Side-chain requirements of a minibinder against a DUF45 domain-containing protein

The surface covered by the binder is one face of a target helix, together with the segments that flank it. It is acidic at one end, largely nonpolar in the middle, and runs into a loop at the other end. The target is a DUF45 domain-containing protein from Actinomycetota, and the sequence used may be a single domain of it. All structures and binding outcomes described here are predicted rather than measured.

Target sequence: MSFFRSQMNANNDDSFQPIPGLGSGVEVRRSARRKRTISAHREGENVVISIPANLSKREEADAVREMVERMNKHDLKKKISDEDLEVRSLALGAKYFEGLALPRSVRWVSNMRERWGSCTPEDGSIRISDRVRLMPEYVLDYVLVHELAHLIEIGHNPAFYELENRYPERLRAEAYLEGWQAGHGQGESS

Starting binder sequence: QDLIEQLAEALRRVERAARAFGLLASITQRSRRKREEEDDEDDEEDEEEAELNRRMEETQATLREWLIEAMEELARLLARFRAEERRRRRRR

This is the structural model for those sequences.
Amino acid sequence: MSFFRSQMNANNDDSFQPIPGLGSGVEVRRSARRKRTISAHREGENVVISIPANLSKREEADAVREMVERMNKHDLKKKISDEDLEVRSLALGAKYFEGLALPRSVRWVSNMRERWGSCTPEDGSIRISDRVRLMPEYVLDYVLVHELAHLIEIGHNPAFYELENRYPERLRAEAYLEGWQAGHGQGESS
Amino acid sequence: QDLIEQLAEALRRVERAARAFGLLASITQRSRRKREEEDDEDDEEDEEEAELNRRMEETQATLREWLIEAMEELARLLARFRAEERRRRRRR
Repeated sequence: MSFFRSQMNANNDDSFQPIPGLGSGVEVRRSARRKRTISAHREGENVVISIPANLSKREEADAVREMVERMNKHDLKKKISDEDLEVRSLALGAKYFEGLALPRSVRWVSNMRERWGSCTPEDGSIRISDRVRLMPEYVLDYVLVHELAHLIEIGHNPAFYELENRYPERLRAEAYLEGWQAGHGQGESS
Repeated sequence: QDLIEQLAEALRRVERAARAFGLLASITQRSRRKREEEDDEDDEEDEEEAELNRRMEETQATLREWLIEAMEELARLLARFRAEERRRRRRR
């Protein structure tokens, strides 16, 4: 909090401030045109928060904190909901598996830290780690394809890998996940 | 025999495509009812609803193409089946 404030200027300062849980960084933009409006949006991997230029330093800190928290909550809950996972799973199953992988449910879970996803073929349920919620869509789609394939092939055998390889971004997604683990494990507890 | 099994598989493909459409419709209705119960009037809610609707439209298009392909294959196999039946009847 305080280091964020010490880097800000009074007017139109676009200081880059890394904030945990929001990807690579948060940028604050100040606009004299804005009278009371505070907004946030993504530009690439950065979150841009736009605030009025006339706020006190305390008001700016409070507004940024609140908007970051709201955007995190919206990103985790609204942009990619459980319903979105189900819709994406239907599309991926049709595209890659001829509809043989129709899950009964797909949902986010907050207590999965050893894996990115899980499939229980017996009841057709798929769970996705909420850590994936802020990753690129091609990574989410890879995790979904992996779990959908388990509805057809339970084990990690050659038939399973043939199913998984139908997803063209597999290697790219795997590299992203390996990089994410290395970055969050601080050079890592492998 | 072989053709009969191909017809059965084509029918199963059509059935799976139709089931996927039903699931998409169910998901859409659950999502709409859930949003109505939350009574959220935020401008960001409108953008997120639009994004979900766009994704549902994209998924519907994907499932439509899959259904059309399954129906066309079934129709092709039915034509072959009718031709085989005519040949068998003429041999008698």

The 92-residue binder lays two helices across this surface. In the first, R16 and R19 meet the target loop, L23, L24 and I27 cover the region around target V87 and L90, and R30 and K34 form salt bridges with target E86 and E83, respectively. The second contributes L52, R55, M56, T59 and W66. Each design is compared with its parent, the best sequence up to that point.

The first design, L52Y/R55Q, is strongly disfavored by the calculation. In the parent, both second-helix residues lie against target D84, and binder R55 forms salt bridges with target D84 and E137, although it also sits near the positive charge of target R88. Glutamine cannot make those salt bridges, and tyrosine needs more room than leucine. Either could be responsible, but the variant has no reliable predicted placement to inspect. The starting sequence remains the parent.

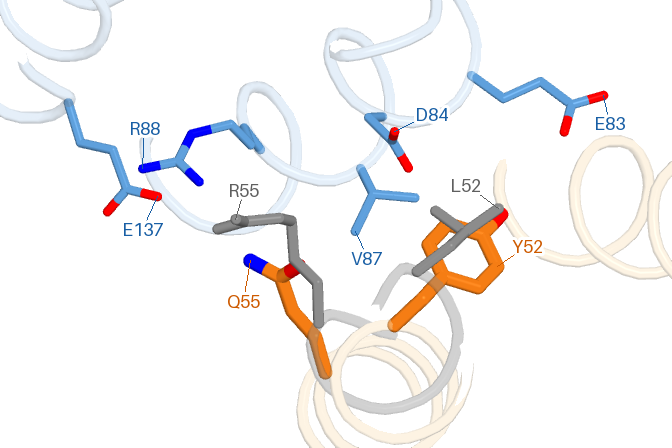
Binder substitutions L52Y and R55Q near target D84, R88 and E137, with old side chains in gray, new ones in orange and target residues in blue. Each close-up shows one of several predicted models, with close polar atoms joined by dashes; some don't hold up in repeat predictions, and the text doesn't count them.

With E44Q/E48M, the design is about level with its parent by the score, and neither substitution is kept. The two glutamates, early in the second helix, only graze target H74 and K79, respectively. Afterward, binder Q44 brushes target D75 and binder M48 stays at the edge of target K79. Such marginal contacts suggest that these charges contribute little.

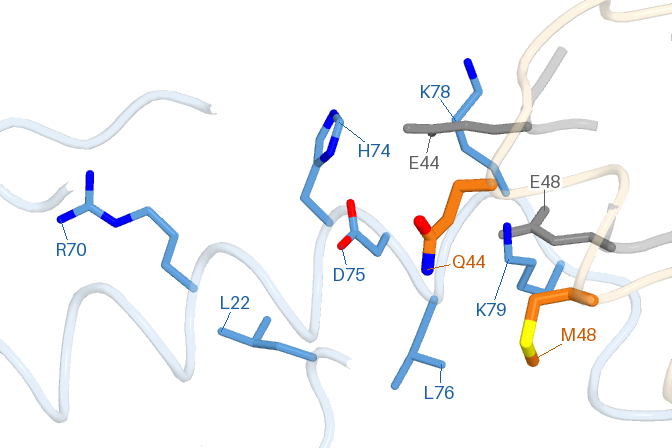
Binder substitutions E44Q and E48M with target H74, D75, K78 and K79.

I27A/D40Q is much less likely to bind, by the model, and is discarded. Binder I27 rests against target E83, E86 and V87, whereas binder D40 lies in a loop with no persistent target contact. The variant cannot be placed on the target with confidence. Alanine removes most of a nonpolar side chain from within the interface, which is the likelier cause, though an effect on the loop is not excluded.

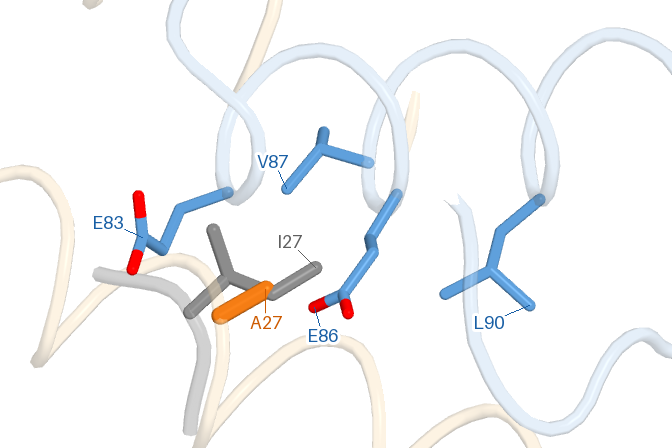
Binder substitution I27A with target E83, E86, V87 and L90.

M56V/E69L is far superior by the score and becomes the parent. In the second helix, V56 touches target V87 just as methionine does, and position 69 has no regular contact with the target before or after. The contacts change elsewhere: binder E48 now meets target S81, binder R55 reaches target V87, and binder E51 approaches the like charge of target D84. A compact valine may let the helix settle more snugly than a long, flexible methionine allows, while leucine could affect the binder's own fold. The gain belongs to the pair, since neither substitution is tested alone.

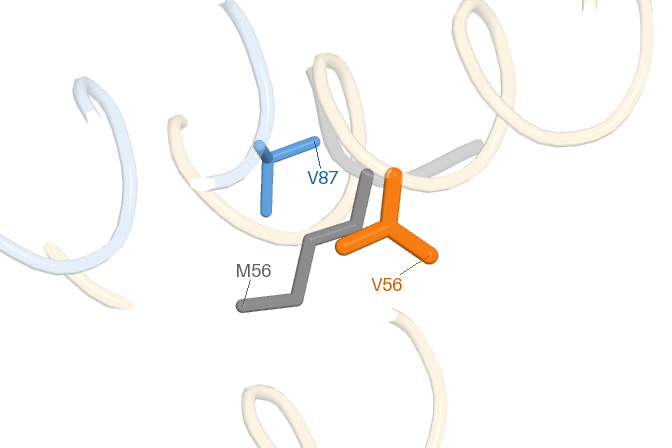
Binder substitution M56V beside target V87.

On this background, I27V/W66Y is heavily disfavored by the calculation and is not retained. The parent's I27 covers target E83, E86 and V87, and its W66 lies over target A94, E98 and G99, where the helix gives way to the loop. Both substitutions are chemically conservative, but each shrinks a contacting side chain. No dependable complex is predicted, so lost surface at the two sites is only a plausible explanation.

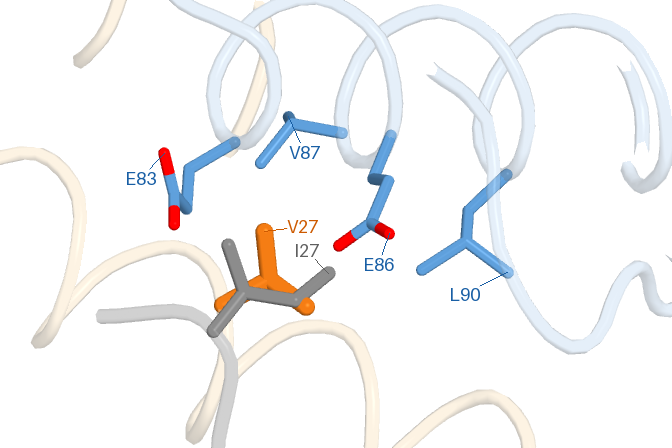
Binder substitution I27V facing target E83, E86, V87 and L90.

R13H/T62V makes the design more likely to bind, by the model. In the first helix, R13 only skims target E98, whereas H13 rests against it. In the second, T62 has a glancing contact with target A91, whereas V62 leans on target K95. Valine replaces threonine's hydroxyl with a methyl group, which may suit the hydrocarbon stretch of the lysine, and the histidine ring may fit beside the glutamate better than a long arginine. Their separate contributions are unknown. Both are carried forward, so the parent now holds R13H/M56V/T62V/E69L.

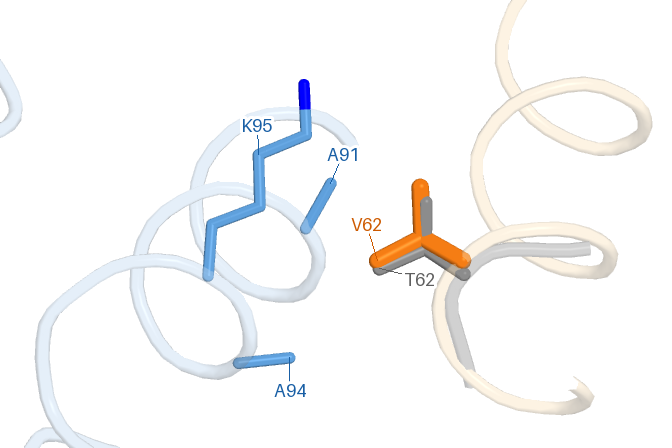
Binder substitution T62V with target A91, A94 and K95.

The first-helix pair R16M/S31K is far inferior by the score, leaving the parent unchanged. Binder R16 forms a hydrogen bond to the backbone of target E98 and lies along target G99 and L100. Methionine cannot donate that bond, and contacts target L100 and L102. Binder S31 sits against target E83 in this parent, but K31 only brushes target S81. The contact of binder E48 with target S81 also disappears, as do the like-charge approaches of binder E9 to target E98 and binder E51 to target D84. Disturbing both ends of the interface seems to outweigh any relief of repulsion.

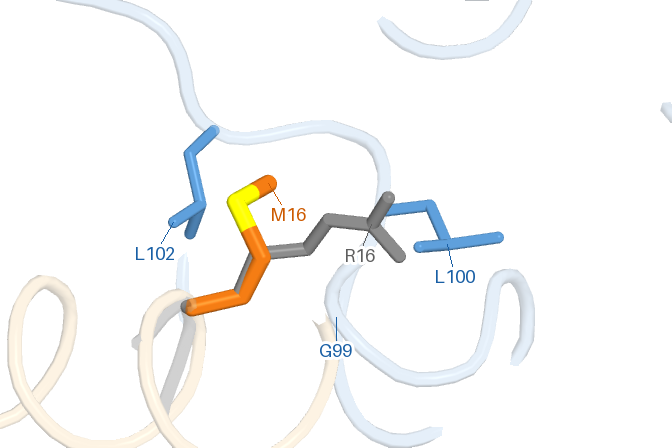
Binder substitution R16M with target G99, L100 and L102, the old binder superimposed on the new pose.

For I27V/E65M, binding is much less likely by the model, and the parent stands. The variant has no trustworthy modelled position on the target. Because the parent's E65, in the second helix, makes no lasting target contact, suspicion falls mainly on binder position 27. Valine keeps isoleucine's branching but is one carbon smaller, and may fill the space beside target E83, E86 and V87 less well.

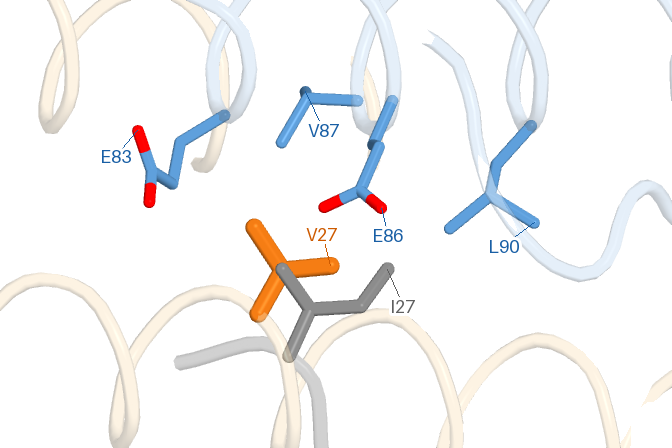
Target E83, E86, V87 and L90 around binder substitution I27V.

W66Y/R82E is strongly disfavored by the calculation and is set aside. Binder Y66 keeps tryptophan's contacts with target E98 and G99 and adds a hydrogen bond to the E98 backbone, but loses target A94. Binder V62 gains a contact with target A91, and binder E9 is no longer close to target E98. The new bond may not compensate for a smaller ring. Binder position 82 stays off the interface, although reversing its charge could matter indirectly.

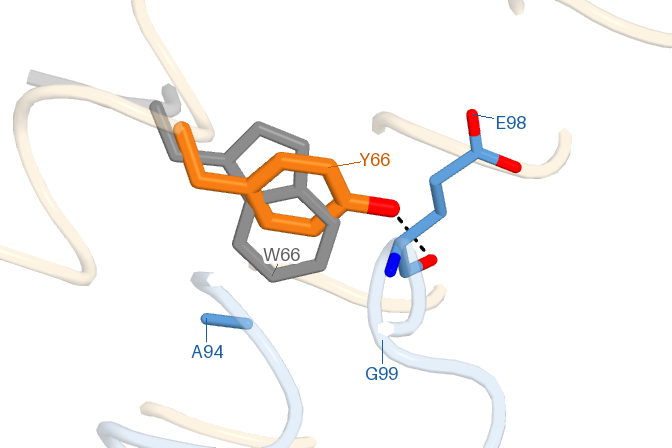
Binder substitution W66Y with target A94, E98 and G99.

W66Y/E73Y is inferior by the score, though by a smaller margin, and is also dropped. Here binder Y66 touches target A94, E98 and G99, as tryptophan does, and bonds to the E98 backbone, while binder R16 loses its own bond to that backbone. One hydrogen bond is thus exchanged for another. Binder V62 again gains target A91, binder E9 again parts from target E98, and binder position 73 has no stable contact in either form. Two losses with different noncontacting partners suggest that the broader tryptophan ring suits this site better.

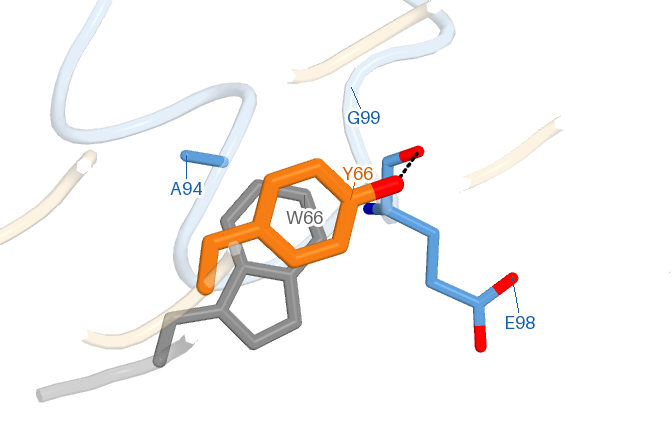
Target A94, E98 and G99 beside binder substitution W66Y.

Combined as R16M/W66Y, two earlier substitutions give a design far less likely to bind, by the model, and it is not kept. In the parent, R16 and W66 converge from different helices on the target loop around E98 and G99. The variant yields no reliable arrangement, which is consistent with a weaker predicted hold on that loop once both the arginine and the large ring are gone.

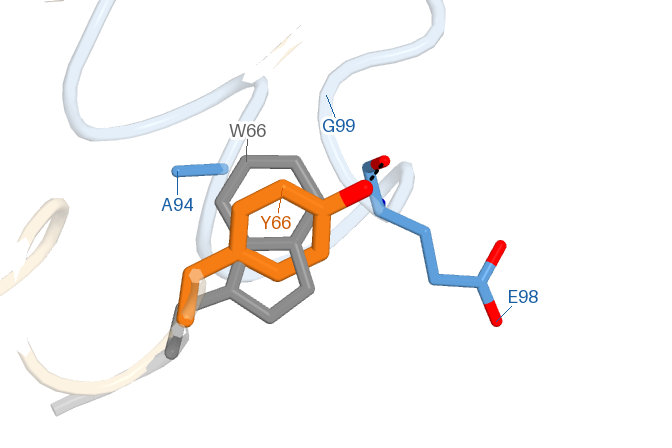
Binder substitution W66Y near target A94, E98 and G99.

I27V/W66Y, now made in the parent carrying H13 and V62, is again far inferior by the score and is rejected. As before, its placement is too uncertain to describe. The added contacts with target E98 and K95 apparently cannot make up for smaller side chains over target V87 and A94.

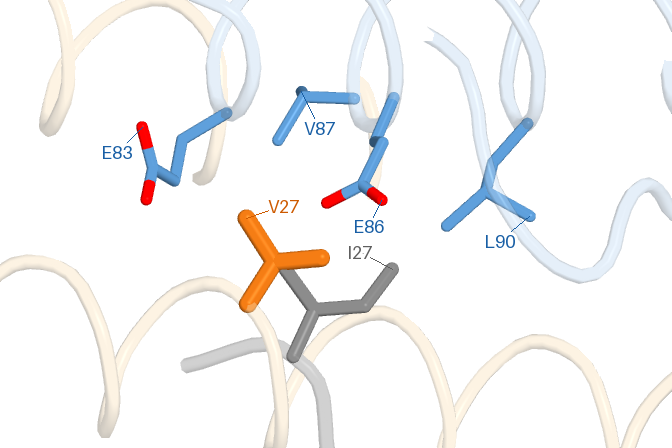
Binder substitution I27V alongside target E83, E86, V87 and L90.

E44A/F81Y is neither favored nor disfavored by the calculation, so the parent is retained. Binder E44 forms a hydrogen bond to target H74 in this parent, while A44 touches target K78 instead. Binder position 81, late in the second helix, stays clear of the target with either ring. The peripheral hydrogen bond therefore appears dispensable, or replaceable by a small nonpolar contact.

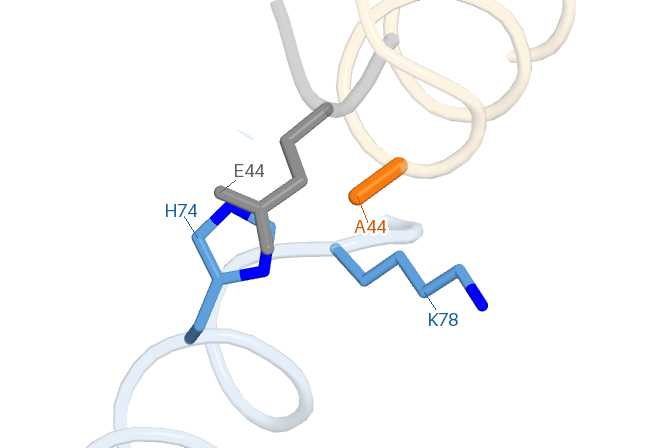
Binder substitution E44A with target H74 and K78.

With S31K/E45D, the model makes binding much less likely, and the design is not adopted. Binder K31 contacts target E83 as serine does, and binder D45 grazes target K78, where glutamate has no consistent contact. Binder E48, however, loses target S81. Although a lysine beside an acidic residue looks attractive, no salt bridge appears, and its bulk may instead nudge this end of the binder out of position.

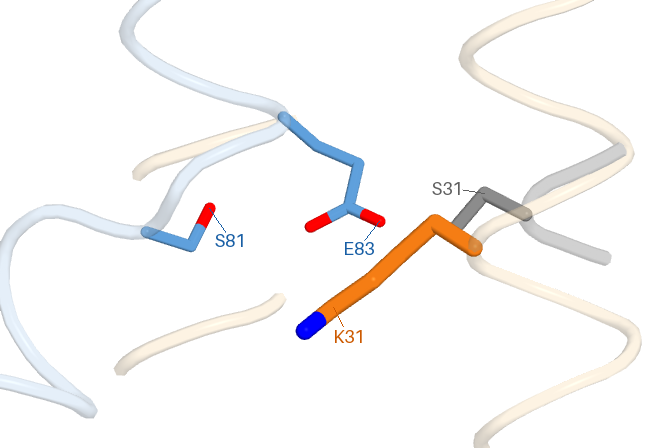
Binder substitution S31K with target S81 and E83.

I27V/S31K is far inferior to the parent by the score. Binder V27 still meets target E83, E86 and V87, and binder K31 still meets target E83, so the direct contacts do not explain the loss. In the other helix, binder E48 separates from target S81 and binder R55 no longer rests on target R88. Every design containing S31K loses that S81 contact, which supports the inference that lysine alters how the binder sits.

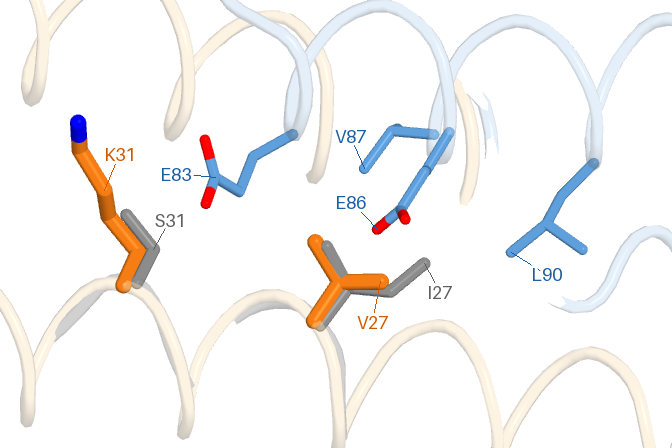
Binder substitutions I27V and S31K with target E83, E86, V87 and L90.

The best design overall is R13H/M56V/T62V/E69L. The calculation strongly favors it over the starting binder, and its interface is predicted with confidence.

Final binder sequence: QDLIEQLAEALRHVERAARAFGLLASITQRSRRKREEEDDEDDEEDEEEAELNRRVEETQAVLREWLILAMEELARLLARFRAEERRRRRRR

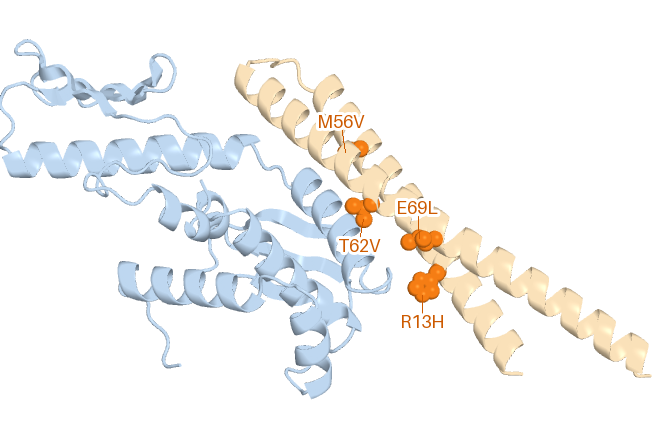
The whole final complex, with the target in pale blue, the binder in pale orange and side chains that differ from the start as orange spheres.

The predictions favor a binder with closely fitted side chains over target V87, L90 and A91, supplied here by binder L23, L24, I27, V56 and T59. At the target loop, they favor a hydrogen-bonding arginine at binder position 16 and a broad tryptophan ring at 66. At the acidic end, binder R30, K34 and R55 pair with target E86, E83, D84 and E137, next to a leucine at binder position 52 and a small serine at 31. Binder V56 with L69, and H13 with V62, are favored as pairs. The roles of binder L23, L24, R30, K34 and T59 rest on modelled contacts alone, since they are never varied.

The predictions argue against shortening binder I27, reducing W66 to tyrosine, replacing R16 with methionine, enlarging S31 to lysine or introducing L52Y/R55Q, although every one of these judgments comes from paired substitutions. Peripheral binder positions such as 44 appear tolerant but offer no gain. Within the interface, the calculation seems to favor side chains of the right size and shape over an extra hydrogen bond or a nominally complementary charge.